Biochemist: Which surface of the target does this antibody Fv cover? The target is an ABM domain-containing protein from the Parcubacteria group.

Target sequence: MYIVRETFIAKPGRAGELAQLMKKEMENWKEFKGHVLLDMVTDYNKIVVEYEIKSLAEFEKMMTDYKKDQAKSKSKKPPKYTELYQTGGREIYRIV

Starting heavy and light chains: VH: EVKLQESGPSLVKPSQTLSLTCSVTGDSITSAGWSWIRQFPGNRLEYMGFVDSDGNAEYNPSLKSRISITRDTSKNQYYLDLNSVTTEDTAVYYCANDSGDYWGQGTTVTVSS VL: DIELTQSPATLSVTPGNSVSISCRASQSLTGHFGLIYLFWYQQKSHESPRLLIKYADVLESGIPSRFSGSGSGTDFTLSINSVETEDLAVYFCQQTLGNPETFGGGTKLEIK

The two are predicted to dock like this:
Amino acid sequence: MYIVRETFIAKPGRAGELAQLMKKEMENWKEFKGHVLLDMVTDYNKIVVEYEIKSLAEFEKMMTDYKKDQAKSKSKKPPKYTELYQTGGREIYRIV
Amino acid sequence: EVKLQESGPSLVKPSQTLSLTCSVTGDSITSAGWSWIRQFPGNRLEYMGFVDSDGNAEYNPSLKSRISITRDTSKNQYYLDLNSVTTEDTAVYYCANDSGDYWGQGTTVTVSS
Amino acid sequence: DIELTQSPATLSVTPGNSVSISCRASQSLTGHFGLIYLFWYQQKSHESPRLLIKYADVLESGIPSRFSGSGSGTDFTLSINSVETEDLAVYFCQQTLGNPETFGGGTKLEIK
């Protein structure tokens, strides 16, 4: 089992809006097992989305499926929430 | 099959407003986003802006003070208005869907005294 | 603005040979889930642009398989294997990650 941590540094004044949009997007995923978190201590405007995956292969399949779906869509723009952050990152942890 | 067709004047005088219409057939304009792109002499392409499926417009910041993109869902058309034109606005103007797989044929607009 | 720099500006090739066209972005075009917001277009004389490649490497439906895209980060390539005479055109890259969306300056492919 692994934890995926998607980290976003929101643009000034946009952290609350970013967190709410991400929470809404995650709630539309019926199989989503995770949380949208706001950093209260270290980095101002840091949002974290954490969720579990069974394997790294499952994660890679998720990314491939997303790409296939986006290639069929009628838009080539990134989702609206991507306008609200400056930088982002991903960490994947194995649960011991 | 989606088809787009630009229409409007081919000659506009400096300081006037350039107004173009894009007529869309084969799809509803509420099902996608729709863009305006122009091509200057010398082939340089410039994204001007778009209207999304909800009717909200977003613009190239360089044009924001003088551009408006709107739509009429009952006519299945969307529009470009560019105010205060100069000779530097002389270009071929294209309408296109946001995914970029359907483009109009383009309409040449010359801004000249 | 995200700048896209294409090279070469002009490229001449004999039919049957392969070519590569470069597009360099001023910043990474990789978004969430690793999607790369880079697209390639072909524009023949007196025609509107035609979409060839989506998301750096996904071939658009109806485009011949001799066209392919590759790259990551800031460096991208359009490849044409066994160029045909009908491939005479100007080729553009486009990014859609930032606002405004921007295009490269174009690469003119000439057929010898």
């Amino acid at each position: 089992m692994y934890i995926v941590r998607e980290t976003f540094i929101a643009k000034p004044g946009r952290a609350g809006e970013l967190a709410q949009l991400m929470k809404k997007e995650m709630e539309n995923w019926k199989e989503f097992k995770g949380h949208v978190l706001l950093d209260m201590v270290t980095d101002y405007n840091k949002i974290v989305v954490e969720y579990e995956i069974k394997s790294l292969a499952e994660f890679e399949k998720m990314m491939t499926d997303y790409k296939k779906d986006q290639a069929k869509s009628k838009s080539k723009k990134p989702p609206k929430y991507t306008e609200l952050y400056q930088t982002g990152g991903r960490e994947i942890y194995r649960i011991v | 099959e989606v088809k787009l067709q630009e229409s409007g004047p081919s000659l506009v005088k400096p300081s006037q407003t350039l107004s173009l219409t894009c007529s869309v057939t084969g799809d509803s304009i509420t099902s996608a986003g729709w863009s305006w792109i122009r091509q200057f002499p010398g082939n340089r392409l410039e994204y001007m802006g778009f209207v999304d499926s909800d009717g909200n417009a977003e613009y190239n910041p360089s044009l924001k003070s003088r551009i408006s993109i709107t739509r009429d869902t009952s006519k299945n058309q969307y529009y470009l208005d560019l105010n205060s034109v100069t000779t530097e606005d002389t270009a071929v103007y294209y309408c296109a869907n946001d995914s970029g797989d359907y483009w109009g044929q383009g309409t040449t607009v010359t801004v000249s005294s | 603005d995200i700048e896209l720099t294409q090279s070469p500006a002009t490229l001449s090739v004999t039919p049957g040979n392969s070519v590569s066209i470069s597009c360099r972005a001023s910043q990474s075009l990789t978004g969430h889930f690793g999607l790369i917001y880079l697209f390639w277009y072909q524009q023949k004389s007196h025609e509107s642009p035609r979409l060839l490649i989506k998301y750096a490497d996904v071939l658009e439906s109806g485009i011949p398989s001799r066209f392919s895209g590759s790259g990551s980060g800031t460096d991208f390539t359009l490849s044409i294997n066994s160029v045909e005479t009908e491939d005479l055109a100007v080729y553009f890259c486009q990014q859609t990650l930032g606002n405004p969306e921007t295009f490269g300056g174009g690469t003119k492919l000439e057929i010898k």

Structural biologist: Mainly a lysine-rich loop, target Ser73 to Pro79, and the helix before it, with the light chain also reaching a strand at target Glu6 and Phe8. Numbering is sequential along each chain, not by an antibody scheme. Every structure and binding outcome here comes from computation rather than experiment.

Biochemist: Does heavy S99T raise, lower or preserve binding?

Structural biologist: It lowers predicted binding relative to the starting design. Heavy Ser99, in CDR-H3, rests against target Lys74, and their backbones share a hydrogen bond. Threonine touches target Lys74 and Ser75 but loses that bond, perhaps because its branched side chain shifts the backbone.

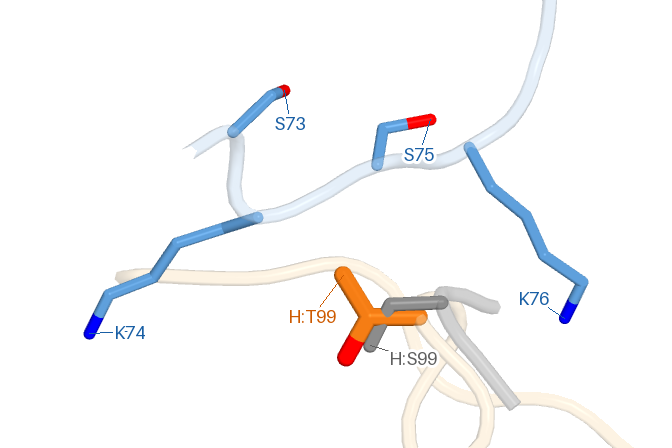
Heavy S99T beside target Ser73 to Lys76, with the old side chain gray, the new one orange and target residues blue. Only one of the repeated predictions is pictured each time, with dashes for its possible hydrogen bonds; the description keeps to bonds found in a majority of the models.

Biochemist: How would you describe the impact of heavy S99W?

Structural biologist: Negative, the predictions say. Tryptophan spreads across target Ala71 and Lys74 to Lys76 and gains a backbone hydrogen bond to Lys76. The bond with the target Lys74 backbone disappears again, and the broader contact apparently does not compensate.

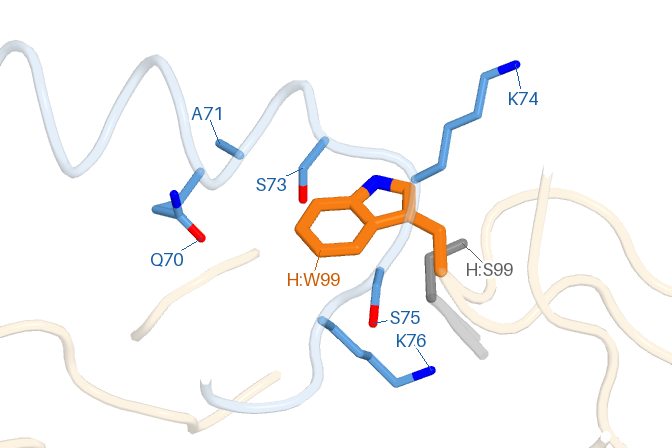
Heavy S99W with target Gln70, Ala71 and Ser73 to Lys76.

Biochemist: Would heavy S99A be expected to raise or lower binding?

Structural biologist: Neither; predicted binding stays about the same, and serine remains. Alanine keeps both the packing and the backbone bond with target Lys74, which suggests that a small side chain matters more than the hydroxyl.

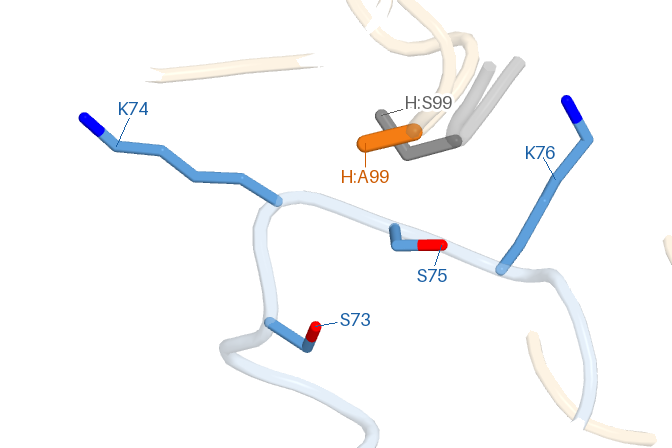
Heavy S99A with target Ser73 to Lys76.

Biochemist: Does light F33I make this a weaker binder?

Structural biologist: Yes, weaker, as modelled. Light Phe33, in CDR-L1, lies against target Trp29 and Tyr66. Isoleucine keeps target Tyr66 but trades Trp29 for Met63. It is still hydrophobic, but its short, branched shape may fit this surface less well.

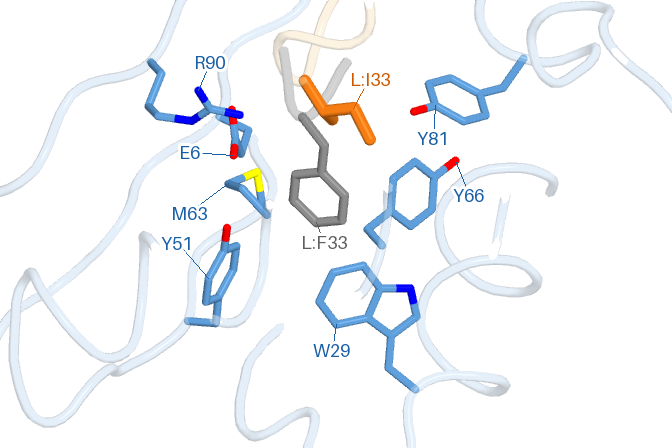
Light F33I with target residues including Trp29, Met63 and Tyr66.

Biochemist: Can you tell me whether heavy D98N weakens binding?

Structural biologist: Yes, the variant is predicted to be far weaker. Heavy Asp98, in CDR-H3, makes a hydrogen bond to target Ser75, a backbone hydrogen bond to Lys76 and a salt bridge with Lys77. Asparagine has a similar shape but no charge, a plausible cause of the drop. This variant cannot be placed reliably on the target, so its contacts are unknown.

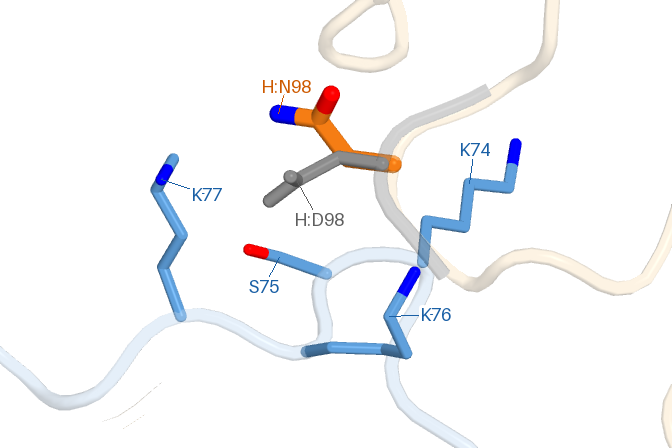
Heavy D98N with target Lys74 to Lys77.

Biochemist: If the best design so far acquires light F33M, which way does binding move?

Structural biologist: Probably nowhere; the prediction is about level, so phenylalanine stays. Methionine exchanges target Trp29 for Met63 and keeps Tyr66, just as isoleucine does, so the contacts don't explain their different outcomes. Its flexible, unbranched chain may adapt better.

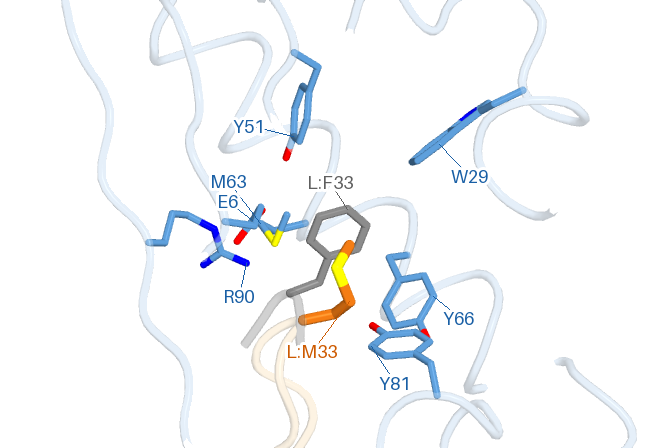
Light F33M with target residues including Trp29, Met63 and Tyr66.

Biochemist: Does light V58A raise, lower or preserve binding?

Structural biologist: It lowers computed binding. Light Val58, in CDR-L2, only grazes Lys67 and Ala71 on the target helix, and alanine makes no lasting contact. Valine may add a little hydrophobic cover or support its own loop, but such faint contacts leave the cause uncertain.

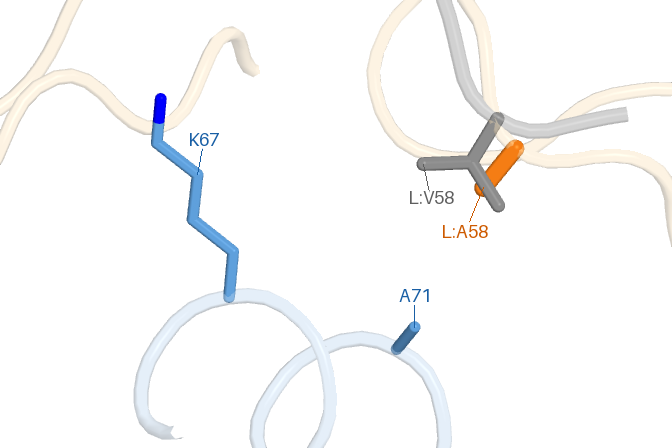
Light V58A with target Lys67 and Ala71.

Biochemist: What is the impact of light Y37I?

Structural biologist: Strongly negative, by prediction. Light Tyr37, in CDR-L1, sits against target Pro78, and aromatic rings make good partners for proline. Isoleucine loses that contact and merely brushes target Lys76. A new hydrogen bond from light Tyr41 to that lysine does not appear to replace the missing ring.

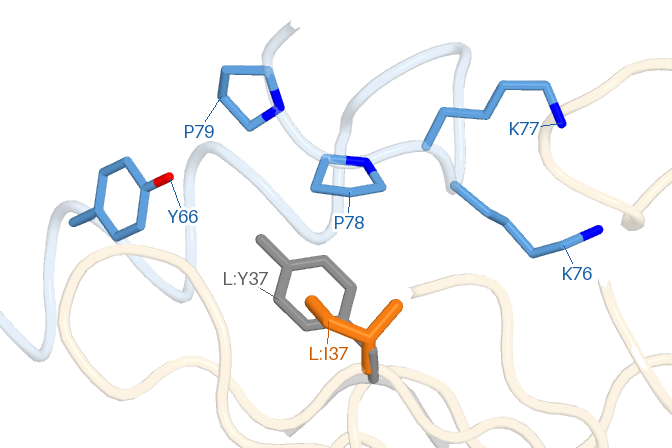
Light Y37I with target Tyr66 and Lys76 to Pro79.

Biochemist: Against the best design so far, should heavy D98Y raise or lower binding?

Structural biologist: It is expected to lower it sharply. Tyrosine leans on target Ser75 and Lys77, but aspartate's hydrogen bonds and salt bridge are gone. With both neutral replacements faring so poorly, I infer that this part of the loop favors a carboxylate.

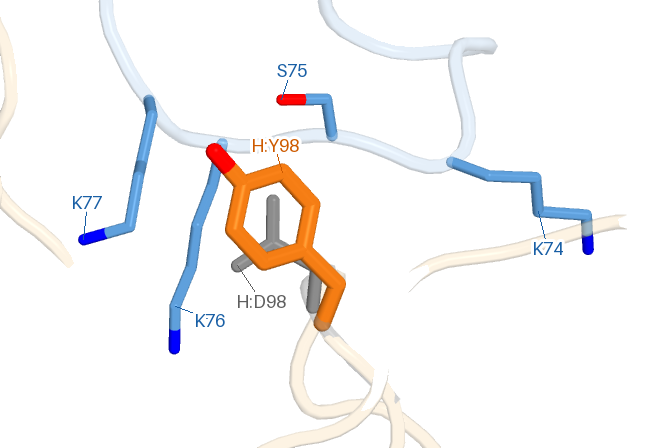
Heavy D98Y with target Lys74 to Lys77.

Biochemist: Does heavy F50Y make the binder weaker?

Structural biologist: No, modelled binding is essentially unchanged, and the mutation is not kept. Either ring at this CDR-H2 position lies against target Lys77, and the added hydroxyl finds no hydrogen-bond partner on the target.

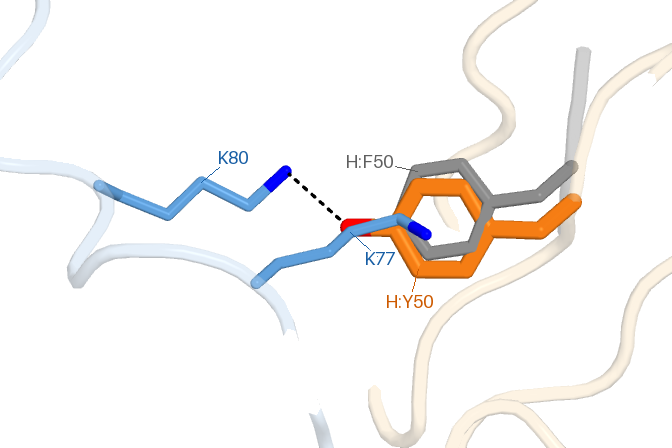
Heavy F50Y with target Lys77 and Lys80.

Biochemist: I wonder whether light D57K weakens binding.

Structural biologist: Yes, it gives a weaker predicted binder. Light Asp57, in CDR-L2, forms a salt bridge with Lys67 on the target helix. The replacement lysine has no stable target contact. Reversing the charge removes an attraction and may add repulsion.

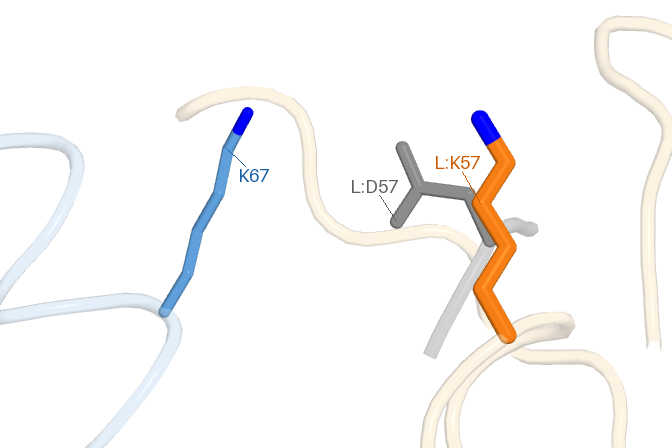
Light D57K with target Lys67.

Biochemist: Suppose the best design so far acquires light E60T. Where does binding go?

Structural biologist: Upward in the prediction, making this the best design so far. Neither glutamate nor threonine at this CDR-L2 position holds a contact with the target, but nearby light Val58 now settles against target Ala71. The effect may be indirect, through a small adjustment of the loop, though the contacts don't establish that.

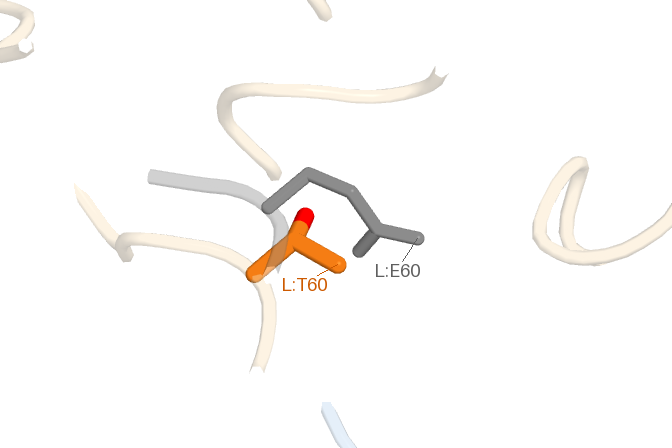
Light E60T, with no target residue close enough to be drawn.

Biochemist: With light E60T carried forward, does light T96Y raise, lower or preserve binding?

Structural biologist: It lowers predicted binding, so threonine stays. Light Thr96, in CDR-L3, touches target Lys76 and hydrogen-bonds to its backbone. Tyrosine contacts target Lys76 and Lys77 but bonds to Lys77 instead. The shorter threonine seems to hold its hydroxyl at a better distance for gripping the loop's backbone.

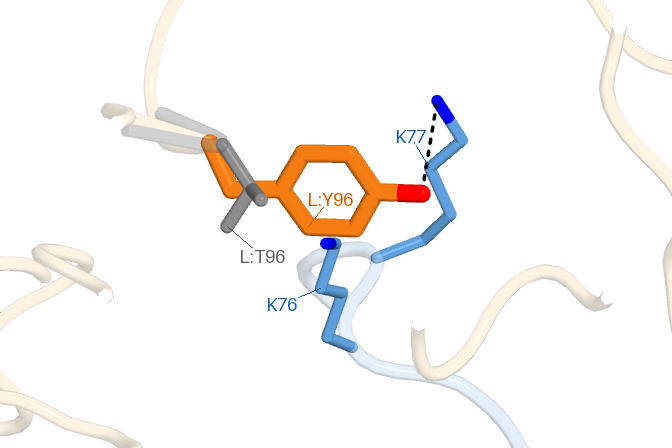
Light T96Y with target Lys76 and Lys77.

Biochemist: How would you describe the effect of light G31E?

Structural biologist: Positive, as computed, and it joins light E60T in the best design so far. Light Gly31, in CDR-L1, has no persistent target contact, whereas glutamate reaches far enough to hydrogen-bond with target Tyr81. Neighboring light His32 gains a backbone hydrogen bond to target Tyr85 and contact with Gly89, and heavy Asp98 now presses against target Ser75. Heavy Glu58 no longer sits close to the like-charged target Glu83, although light Val58 loses its packing with target Ala71. The benefit may come from both the new bond and these wider shifts.

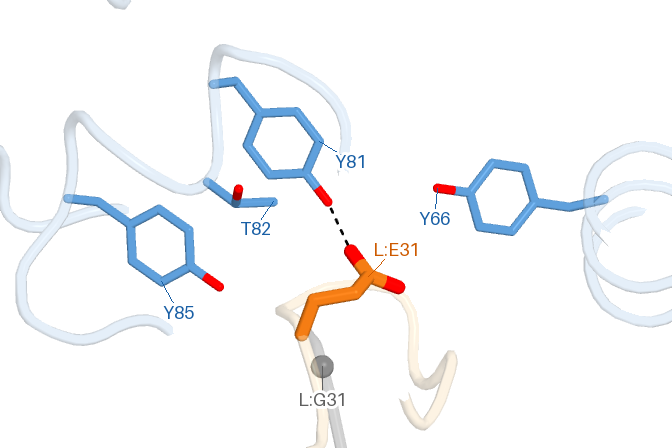
Light G31E with target Tyr66, Tyr81, Thr82 and Tyr85.

Biochemist: On top of light G31E+E60T, would heavy S99A raise or lower binding?

Structural biologist: Neither; expected binding is about the same, and serine is retained. Alanine again preserves the packing and backbone bond with target Lys74. Heavy Glu58 returns to the vicinity of target Glu83 at no evident cost, so that repulsion is probably minor.

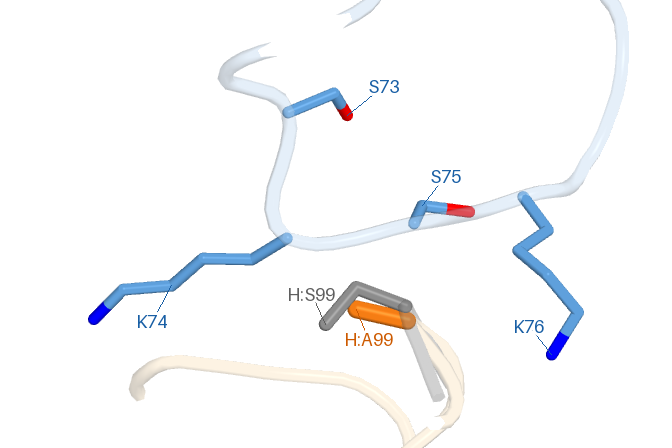
Heavy S99A with target Ser73 to Lys76.

Biochemist: Does heavy S99G make it a weaker binder?

Structural biologist: No, predicted binding is about equal, and the mutation is not carried forward. Glycine keeps the backbone bond with target Lys74, although both it and heavy Ala32 stop packing against that lysine. Elsewhere, light His32 gains contact with target Tyr81, light Tyr55 bonds to the target Ser75 backbone, and heavy Glu58 again nears target Glu83. Across the variants at heavy position 99, the outcome tracks the backbone bond with target Lys74 rather than the amount of packing.

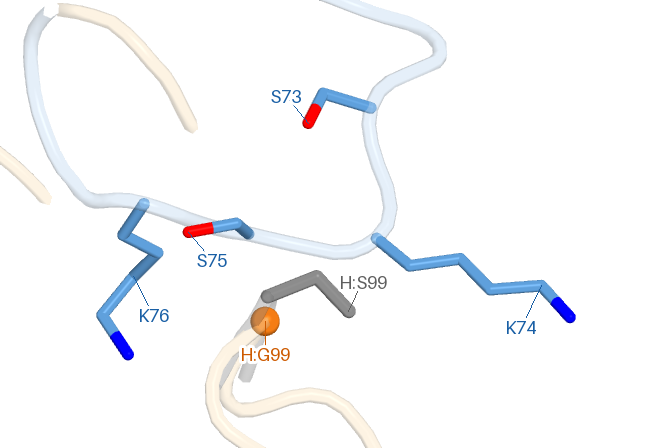
Heavy S99G with target Ser73 to Lys76.

Biochemist: Which design is best overall?

Structural biologist: Light G31E+E60T, with the heavy chain unchanged. It is predicted to bind better than the starting design, with moderate confidence in the modelled interface.

Its sequences: VH: EVKLQESGPSLVKPSQTLSLTCSVTGDSITSAGWSWIRQFPGNRLEYMGFVDSDGNAEYNPSLKSRISITRDTSKNQYYLDLNSVTTEDTAVYYCANDSGDYWGQGTTVTVSS VL: DIELTQSPATLSVTPGNSVSISCRASQSLTEHFGLIYLFWYQQKSHESPRLLIKYADVLTSGIPSRFSGSGSGTDFTLSINSVETEDLAVYFCQQTLGNPETFGGGTKLEIK

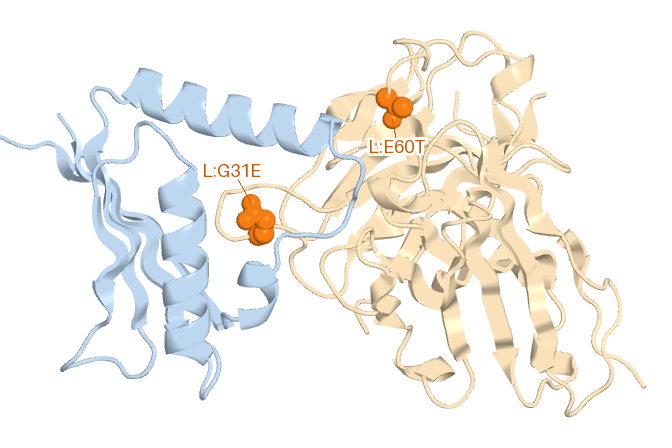
The whole final complex, with the target pale blue, the binder pale orange and the side chains of light G31E+E60T as orange spheres.

Biochemist: So what does this target want from a binder?

Structural biologist: The predictions favor acidic side chains facing its lysines: above all heavy Asp98 at target Lys77, and also light Asp57 at target Lys67. Heavy Asp27 and light Glu101 form salt bridges with the loop too, though no variant tests them.

They also favor a grip on that loop's backbone, with serine, alanine or glycine at heavy 99 and threonine at light 96. Light Tyr37 supplies an aromatic ring for target Pro78, heavy 50 accepts phenylalanine or tyrosine, and light 33 accepts phenylalanine or methionine. That last comparison comes from the starting design; in the final model, light Phe33 lies against target Glu6, Phe8 and Tyr81. Around the edges, the predictions prefer glutamate at light 31 to reach target Tyr81, valine over alanine at light 58 and, for unclear reasons, threonine at light 60.

They argue against neutralizing heavy Asp98, reversing the charge at light 57, putting isoleucine at light 33 or 37, and adding bulk at heavy 99 or light 96, where extra contact comes at the expense of a hydrogen bond to the target's backbone.